# Fitting a minibinder to the copper chaperone PCu(A)C

An arginine sits in a loop on PCu(A)C, a copper chaperone from Alphaproteobacteria, where it hydrogen-bonds to the backbone at the end of a binder helix. That helix belongs to a 79-residue minibinder, which we follow here one swap at a time.

Target sequence: MSFKSLCAATAATLALTTAAFADSQIMVHDAYARSANPKAGAAFMHIMNHGDEADRLVAVKSDVSARTELHTHKEDANGVMKMMEVKEGFEIPAGGMHMLKRGGDHVMFMGLNAPFEDGATVPVTLVFEKAGEVVIDVAVDQKRKPKHGGAHGGHDHSGHDHSNHGDH

Starting binder: MTREELIAFLKKLRALIADKTDEEVADIATEETRAFPAKYPDSIDDPIALELFLQISLGRLTRRNLRRLLDAAIREAEA

Here is the predicted structure of the unmutated complex.
């Protein structure tokens, strides 16, 4: 029996940061970031929960800014939309999803250490009550527009695990 | 940037979008808020201008929502 070991050596180690995850029923798709100015930006994404219990995104971290928070848009008493922090976070229903989108719930970066450059990568740690920490790399896409027809699941090479297995 | 320059910008933008579709409004607002900080770099720290830039860049922009934002911003700037 000679050589299966050769093949094993080649691949998996590049799968990266999977060691940072304790348990992942959470999948993140279609993530991107954009900036409002050199000091502020946001990230948007689809968060899917393949588990049979609800979870909650309760915090977010990133080294790219002085503060990284979960925010939403709300209409004030005068009908004017304002952004504000959501300290309780966002529920992700069992077997369901929650969308972070422009004009809705989002990750907010305040006090950016450097301006977001189109095509750069922003590391973000999502903190869930049950799933724990999920690390993603979010591409900056300042030109992002809705695309016709193109269904496109999560990408960024950070989210790779799910391609090989179907385990919950 | 002076208070009068900010007010003139806000009123200009309000006039530009008055009879536009939501798609046209998004394009106009994006262009104008790119151009204004290029001319007045300190506008990115002005509280009224900053809130407007955040909403245009990160929010879902309709003519109705932008008109309301601009009316509120003008009232605040004139106060």
């Amino acid at each position: 029996m000679s050589f299966k070991s050769l093949c094993a050596a080649t691949a998996a180690t590049l799968a990266l940061t999977t060691a940072a995850f304790a348990d992942s029923q959470i999948m993140v798709h279609d993530a991107y970031a954009r900036s409002a100015n050199p000091k502020a930006g946001a990230a948007f994404m689809h968060i899917m929960n393949h588990g049979d219990e609800a979870d909650r995104l309760v915090a977010v971290k990133s080294d790219v800014s002085a503060r990284t928070e979960l925010h939403t848009h709300k209409e004030d008493a005068n009908g004017v939309m304002k952004m504000m922090e959501v300290k309780e976070g966002f529920e992700i229903p069992a077997g369901g999803m929650h969308m972070l989108k422009r004009g809705g719930d989002h990750v907010m970066f305040m006090g950016l250490n450097a301006p977001f450059e189109d095509g750069a990568t922003v590391p973000v740690t999502l903190v869930f009550e049950k799933a724990g920490e999920v690390v993603i790399d979010v591409a900056v896409d300042q030109k992002r527009k809705p695309k016709h027809g193109g269904a496109h699941g999560g990408h960024d090479h950070s989210g790779h695990d799910h391609s090989n297995h179907g385990d919950h | 940037m002076t208070r009068e320059e900010l007010i003139a910008f806000l009123k200009k933008l309000r006039a530009l979008i008055a009879d536009k579709t939501d798609e046209e409004v998004a394009d106009i607002a994006t262009e104008e808020t790119r151009a204004f900080p290029a001319k007045y770099p300190d506008s990115i720290d002005d509280p009224i201008a900053l809130e407007l830039f955040l909403q245009i860049s990160l929010g879902r922009l309709t003519r109705r929502n932008l008109r309301r934002l601009l009316d509120a911003a003008i009232r605040e700037a004139e106060a």

The arginine is target R102, and its partners are binder I56, S57 and G59. Nearby on the binder's fourth helix, L54 and L58 rest against target M83 and M108, while Q55 hydrogen-bonds to target H73 and the backbone of M81.

All structures and outcomes here come from computation, and none from measurement. Each mutant is built on, and compared with, the best design so far, called the working design.

## Around the fourth helix

Tighter or looser binding after R60E? Prediction: neither, really. The binder's loop arginine only grazes target R102 and G103, and glutamate just brushes G103. With so little contact, reversing the charge seems to matter little. R60 stays.

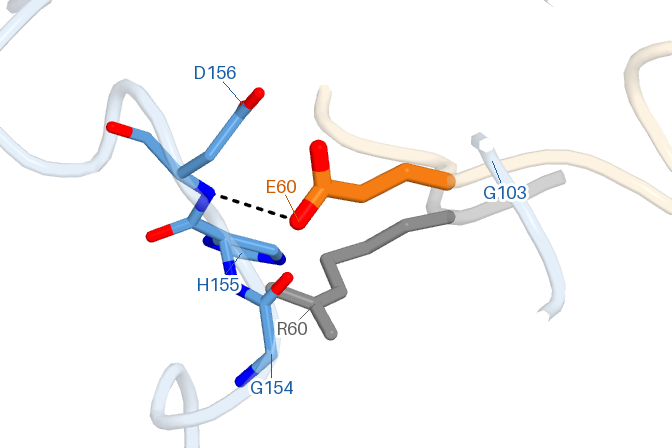
R60E near target G103 and H155, with the old binder overlaid on the new pose, the old side chain gray, the new one orange and target residues blue. Here and below, any dashes link polar atoms that lie close in one sampled model; only those that persist from model to model count as bonds in the text.

Is I44W worth synthesizing for tighter binding? Prediction: no, it probably binds worse. Isoleucine on the binder's third helix lies against target N37, whereas the tryptophan mutant has no reliable modelled placement. The large ring may be hard to accommodate, so I44 remains.

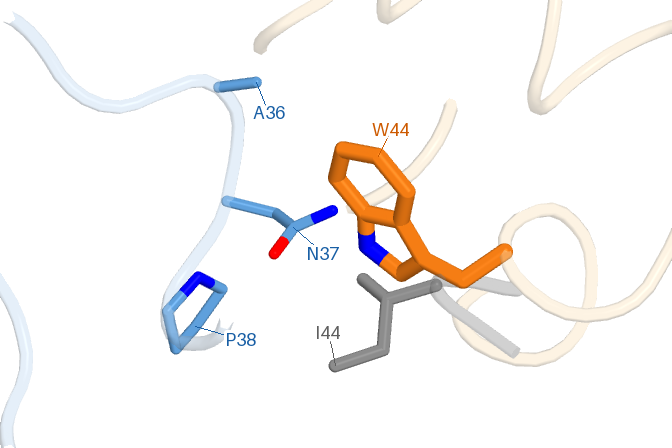
I44W beside target A36, N37 and P38.

Does R68I weaken or strengthen the binder's grip? Prediction: neither, the grip is essentially unchanged. This fifth-helix position trades a salt bridge with target E75 for nonpolar contact with V80, and binder I44 picks up target K39. The gains plausibly offset the loss, and the swap is set aside.

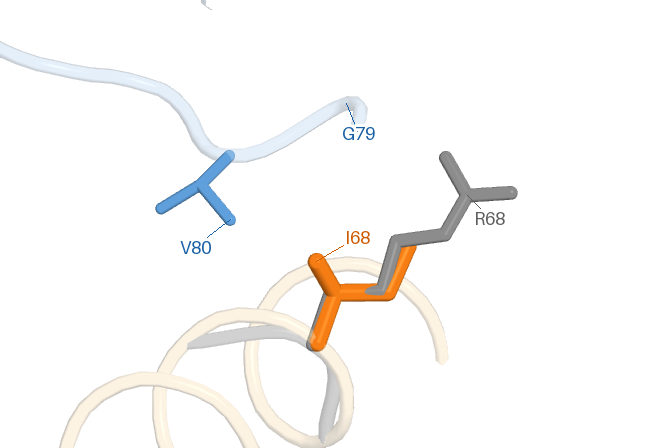
R68I near target G79 and V80, with the old binder overlaid on the new pose.

## Along the fourth helix

Is binding tighter or looser with E51D? Prediction: looser. Binder E51 lightly touches target M81, K82 and M83, and with aspartate the pose becomes uncertain. The charge is the same but the side chain is a carbon shorter, which suggests that reach matters. E51 stays.

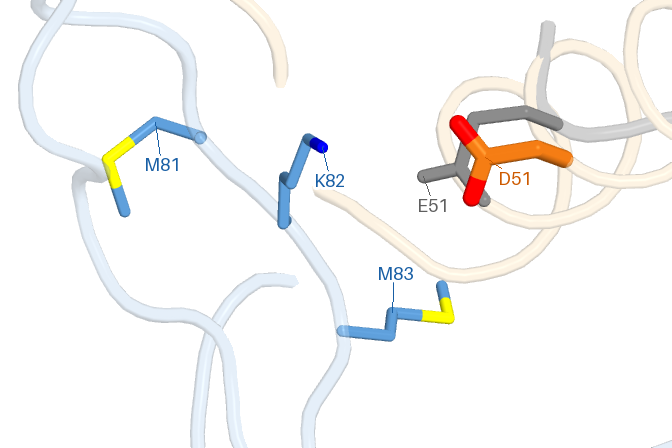
E51D alongside target M81, K82 and M83.

Is S57M worth making if the goal is tighter binding? Prediction: yes, likely so, with a large gain. Like serine, methionine hydrogen-bonds through its backbone to target R34 and R102 and sits against A36. Next door, binder L58 gains contact with target S35 and loses a backbone hydrogen bond to G103.

A longer, less polar side chain may seat the helix better, though these small contact changes do not explain so large an effect. S57M enters the working design.

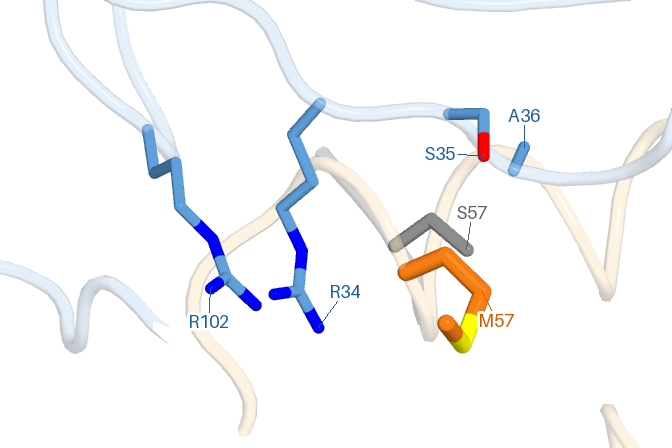
S57M among target R34, S35, A36 and R102, with the old binder overlaid on the new pose.

Does L58W strengthen the grip or weaken it? Prediction: it weakens it greatly. Binder L58 nestles among target R34, S35, A36, G41, A42 and M108. With tryptophan, no dependable pose emerges. The likely reading is that a hollow suited to leucine cannot comfortably take a rigid aromatic ring, and L58 is retained.

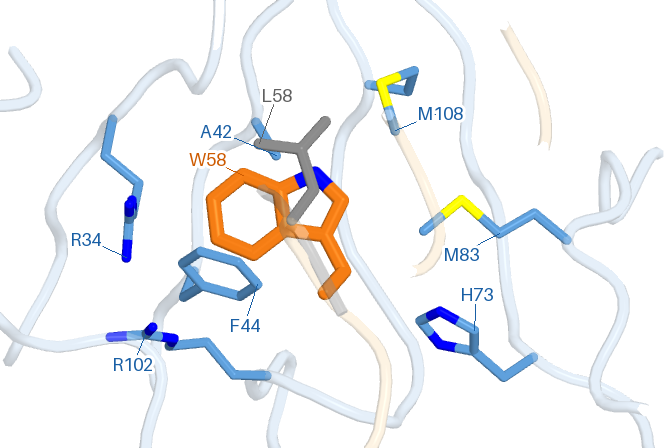
L58W with target R34, A42, F44, M83 and M108 around it.

## The second helix

Tighter or looser after A26Y? Prediction: tighter. Alanine here has no lasting contact with the target. Tyrosine reaches across to hydrogen-bond with target R34 and R102, and lies against R102, K145 and P146. It appears to suit this patch because its ring can cover proline and the long stems of basic residues while its hydroxyl meets polar groups. A26Y is carried forward.

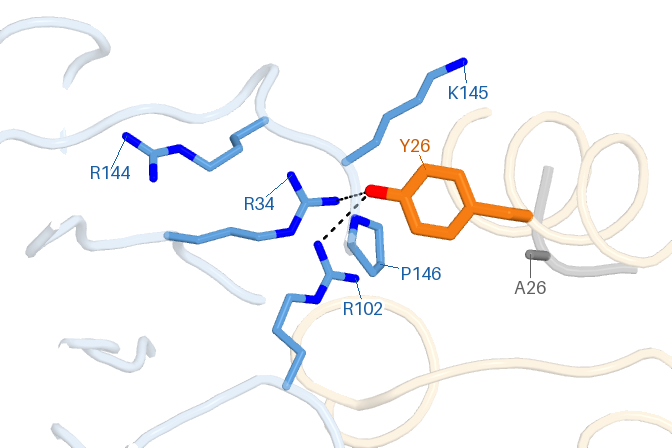
A26Y facing target R34, R102, K145 and P146.

Would T30Y be worth synthesizing? Prediction: no, it probably binds worse. A turn along the helix, threonine skims target R34, and tyrosine adds only a glancing touch on Q142. Binder Y26 loses its hydrogen bond to target R102. The binder's own R34 also moves clear of the like-charged target R34, but that relief apparently fails to cover the loss. T30 stays.

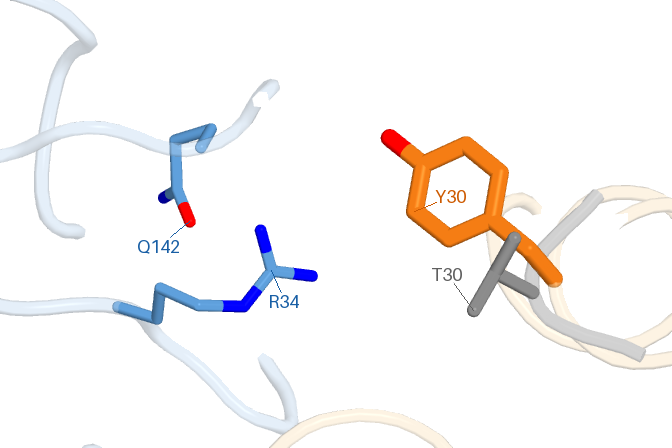
T30Y near target R34 and Q142.

What does P37Q do to the grip? Prediction: it strengthens it. Proline makes no consistent target contact, while glutamine hydrogen-bonds to the backbone of target A36. The backbone of binder L58 also gains a hydrogen bond to target R102. The flexible amide probably supplies useful reach, and removing proline may ease the helix. P37Q joins the working design.

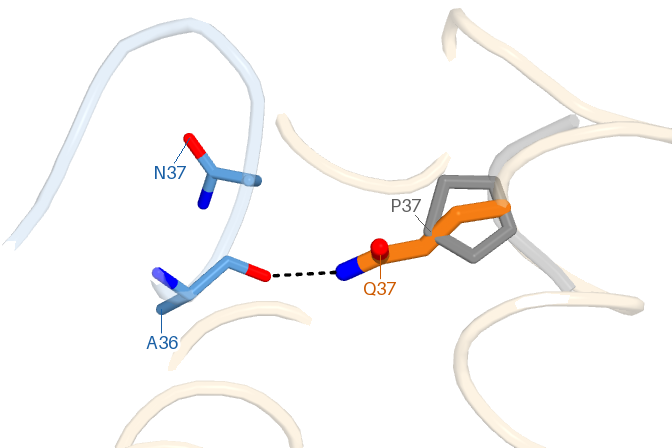
P37Q beside target A36 and N37.

## The fourth helix and the loop beyond it

Does E51F make binding tighter or looser? Prediction: looser. Where glutamate brushes target M81 through M83, phenylalanine settles against K82. However, binder Q55 loses both its packing and its hydrogen bond with target M81, and binder A72 leaves target V80. Together with E51D, this suggests that the position needs glutamate's length as well as its polar tip. E51 is kept.

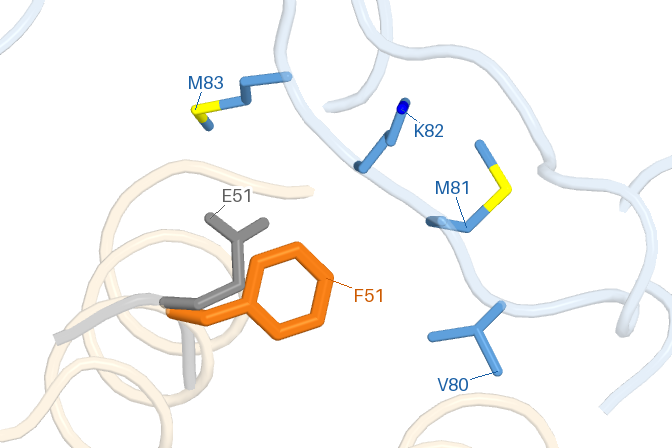
E51F next to target V80, M81, K82 and M83.

Is L61P a variant worth making? Prediction: yes, it likely binds more tightly. Leucine in this binder loop has no regular partner on the target, and proline only skims H148. Elsewhere, binder L58 gains target S35 but loses M83, binder N65 meets target M81, and binder R68 gives up its salt bridge to target E75. Proline restricts the backbone, so the benefit may come from how the loop positions the flanking helices. The working design takes L61P.

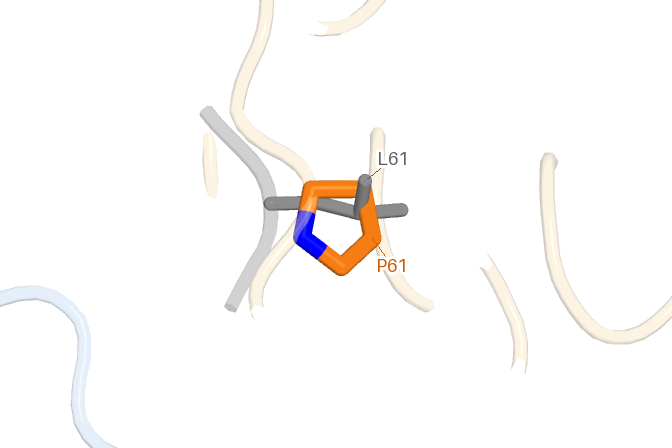
L61P, with no target residue near enough to be drawn.

## Opposite target H148

Does D22N loosen or firm up the grip? Prediction: neither, it is essentially unchanged. Aspartate on the binder's second helix grazes target H148, and neutral asparagine rests more fully against it. The closer contact brings no evident benefit, so D22 stays.

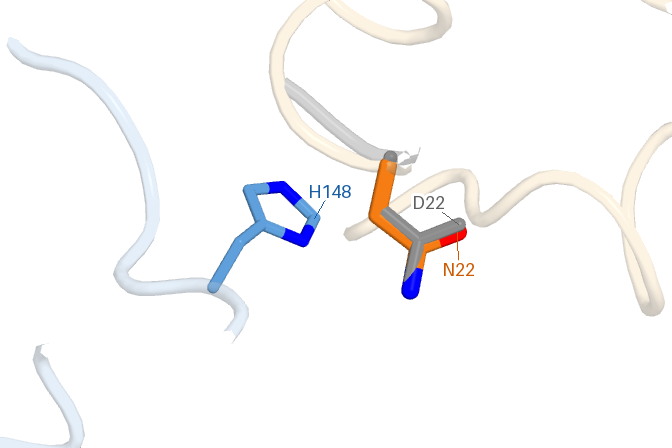
D22N beside target H148.

Tighter or looser with D22T? Prediction: neither, really. Threonine lacks even aspartate's faint touch on target H148. Since neither more nor less contact moves the outcome, binder position 22 probably contributes little. This swap is also left out.

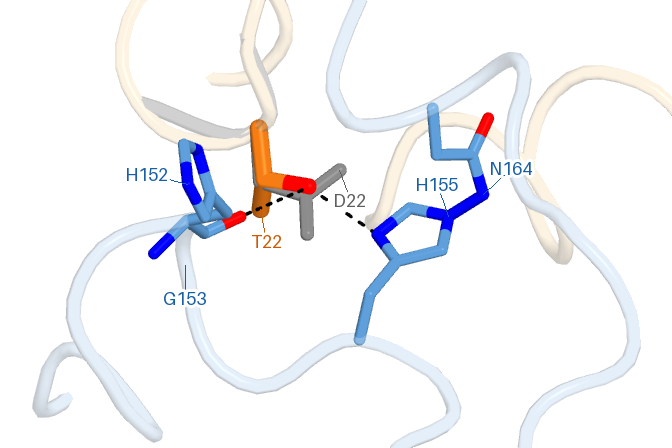
D22T with target H152, G153, H155 and N164, the old binder overlaid on the new pose.

## The turn between the fourth and fifth helices

Is G59N worth synthesizing for a tighter binder? Prediction: no, it probably binds far worse. The binder's glycine offers a backbone hydrogen bond to target R102. Asparagine instead hydrogen-bonds to target H73 and presses against H73 and G103. Glycine allows backbone shapes that are costly for most residues and takes almost no room, so a side chain may disturb this turn despite adding contacts. G59 remains.

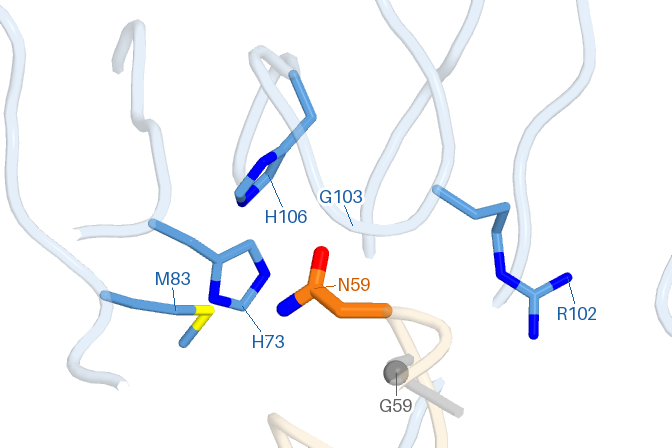
G59N among target H73, M83, R102, G103 and H106.

Does T62L weaken or strengthen the grip? Prediction: neither, it is about the same. Threonine in the binder loop makes no sustained contact, and leucine scarcely reaches target H148. Extra nonpolar surface presumably earns little without something to bury it against, and T62 stays.

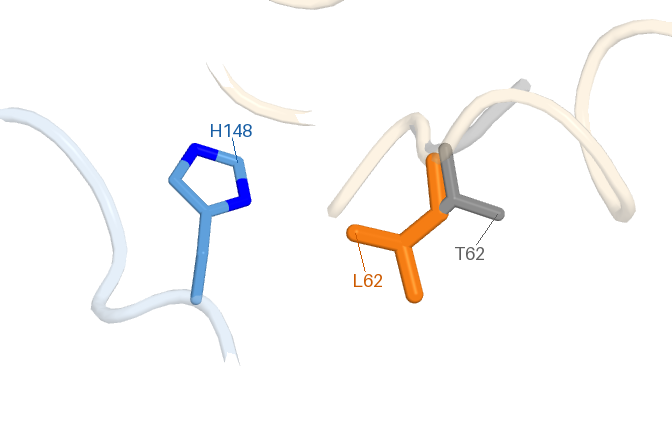
T62L near target H148.

Tighter or looser binding after L58Y? Prediction: much looser. Tyrosine keeps most of leucine's neighbours and hydrogen-bonds to the backbone of target A36 and A40, but its own backbone bond to R102 is gone. Binder Q37, I44 and D45 also gain contacts with target N37, P38 and K39, respectively.

Those additions would hardly suggest a large drop. Since tryptophan also fares badly, the simplest inference is that aromatic bulk shifts the helix end from its preferred seat. L58 is kept.

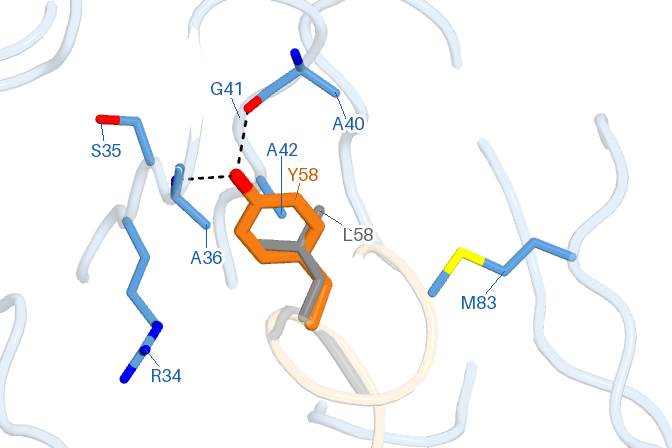
L58Y amid target R34, S35, A36, A40, G41, A42 and M83.

Does R60Q merit synthesis? Prediction: probably not; binding looks unchanged. In the working design, binder R60 now lies along target R102, P146 and H148 and hydrogen-bonds to the backbone of K147. Glutamine keeps only the P146 contact. As with R60E, the arginine seems replaceable, perhaps because contacts with a flexible target loop add little. R60 stays.

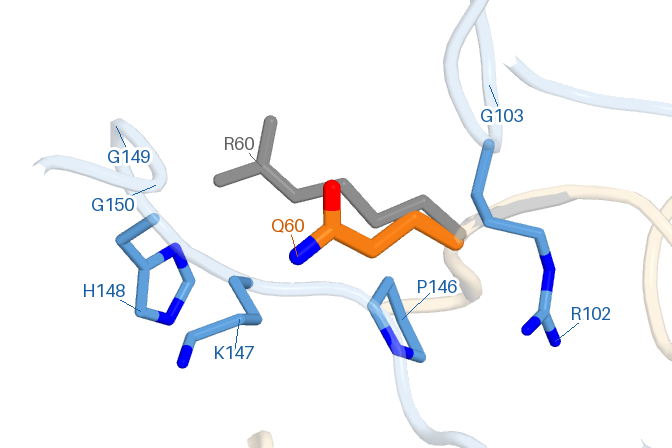
R60Q near target R102, P146, K147 and H148.

## What this target wants from a binder

The best design overall carries A26Y, P37Q, S57M and L61P. It is predicted to bind far better than the start, with a confidently modelled interface.

Final binder: MTREELIAFLKKLRALIADKTDEEVYDIATEETRAFQAKYPDSIDDPIALELFLQIMLGRPTRRNLRRLLDAAIREAEA

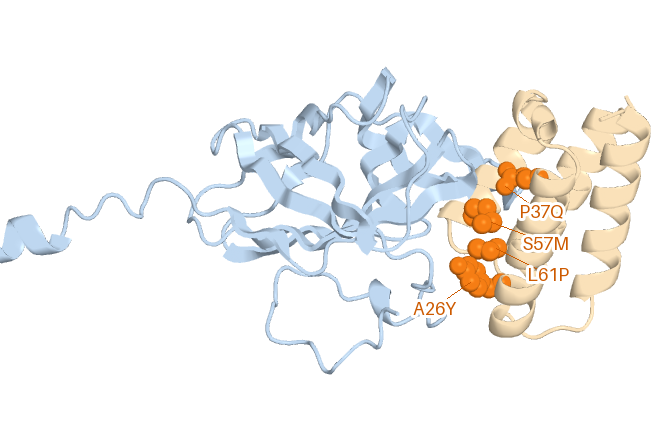
The whole final complex, with the target pale blue, the binder pale orange and side chains that differ from the start as orange spheres.

The predictions favor an interface built around the end of the binder's fourth helix: methionine at 57, leucine at 58 and glycine at 59, all presenting their backbone to target R102. Proline is preferred at binder position 61, probably for the shape it gives the loop.

Along the fourth helix, the predictions favor glutamate at 51, which in the final model hydrogen-bonds to the backbone of target M83. Binder L54 supplies nonpolar packing and Q55 hydrogen bonds, though no mutant tests either. On the second helix, the preference is for side chains that span the gap and end in a polar group: tyrosine at 26 for target R102, K145 and P146, and glutamine at 37 for the backbone of target A36.

Binder positions 22, 60, 62 and 68 look indifferent to the swaps tried. The models argue against the aromatics tested at 30, 44 and 51, against shortening E51, and most strongly against a large ring at 58 or asparagine at 59. On this surface, extra contacts appear to be a poor trade for disturbing the fit around target R102.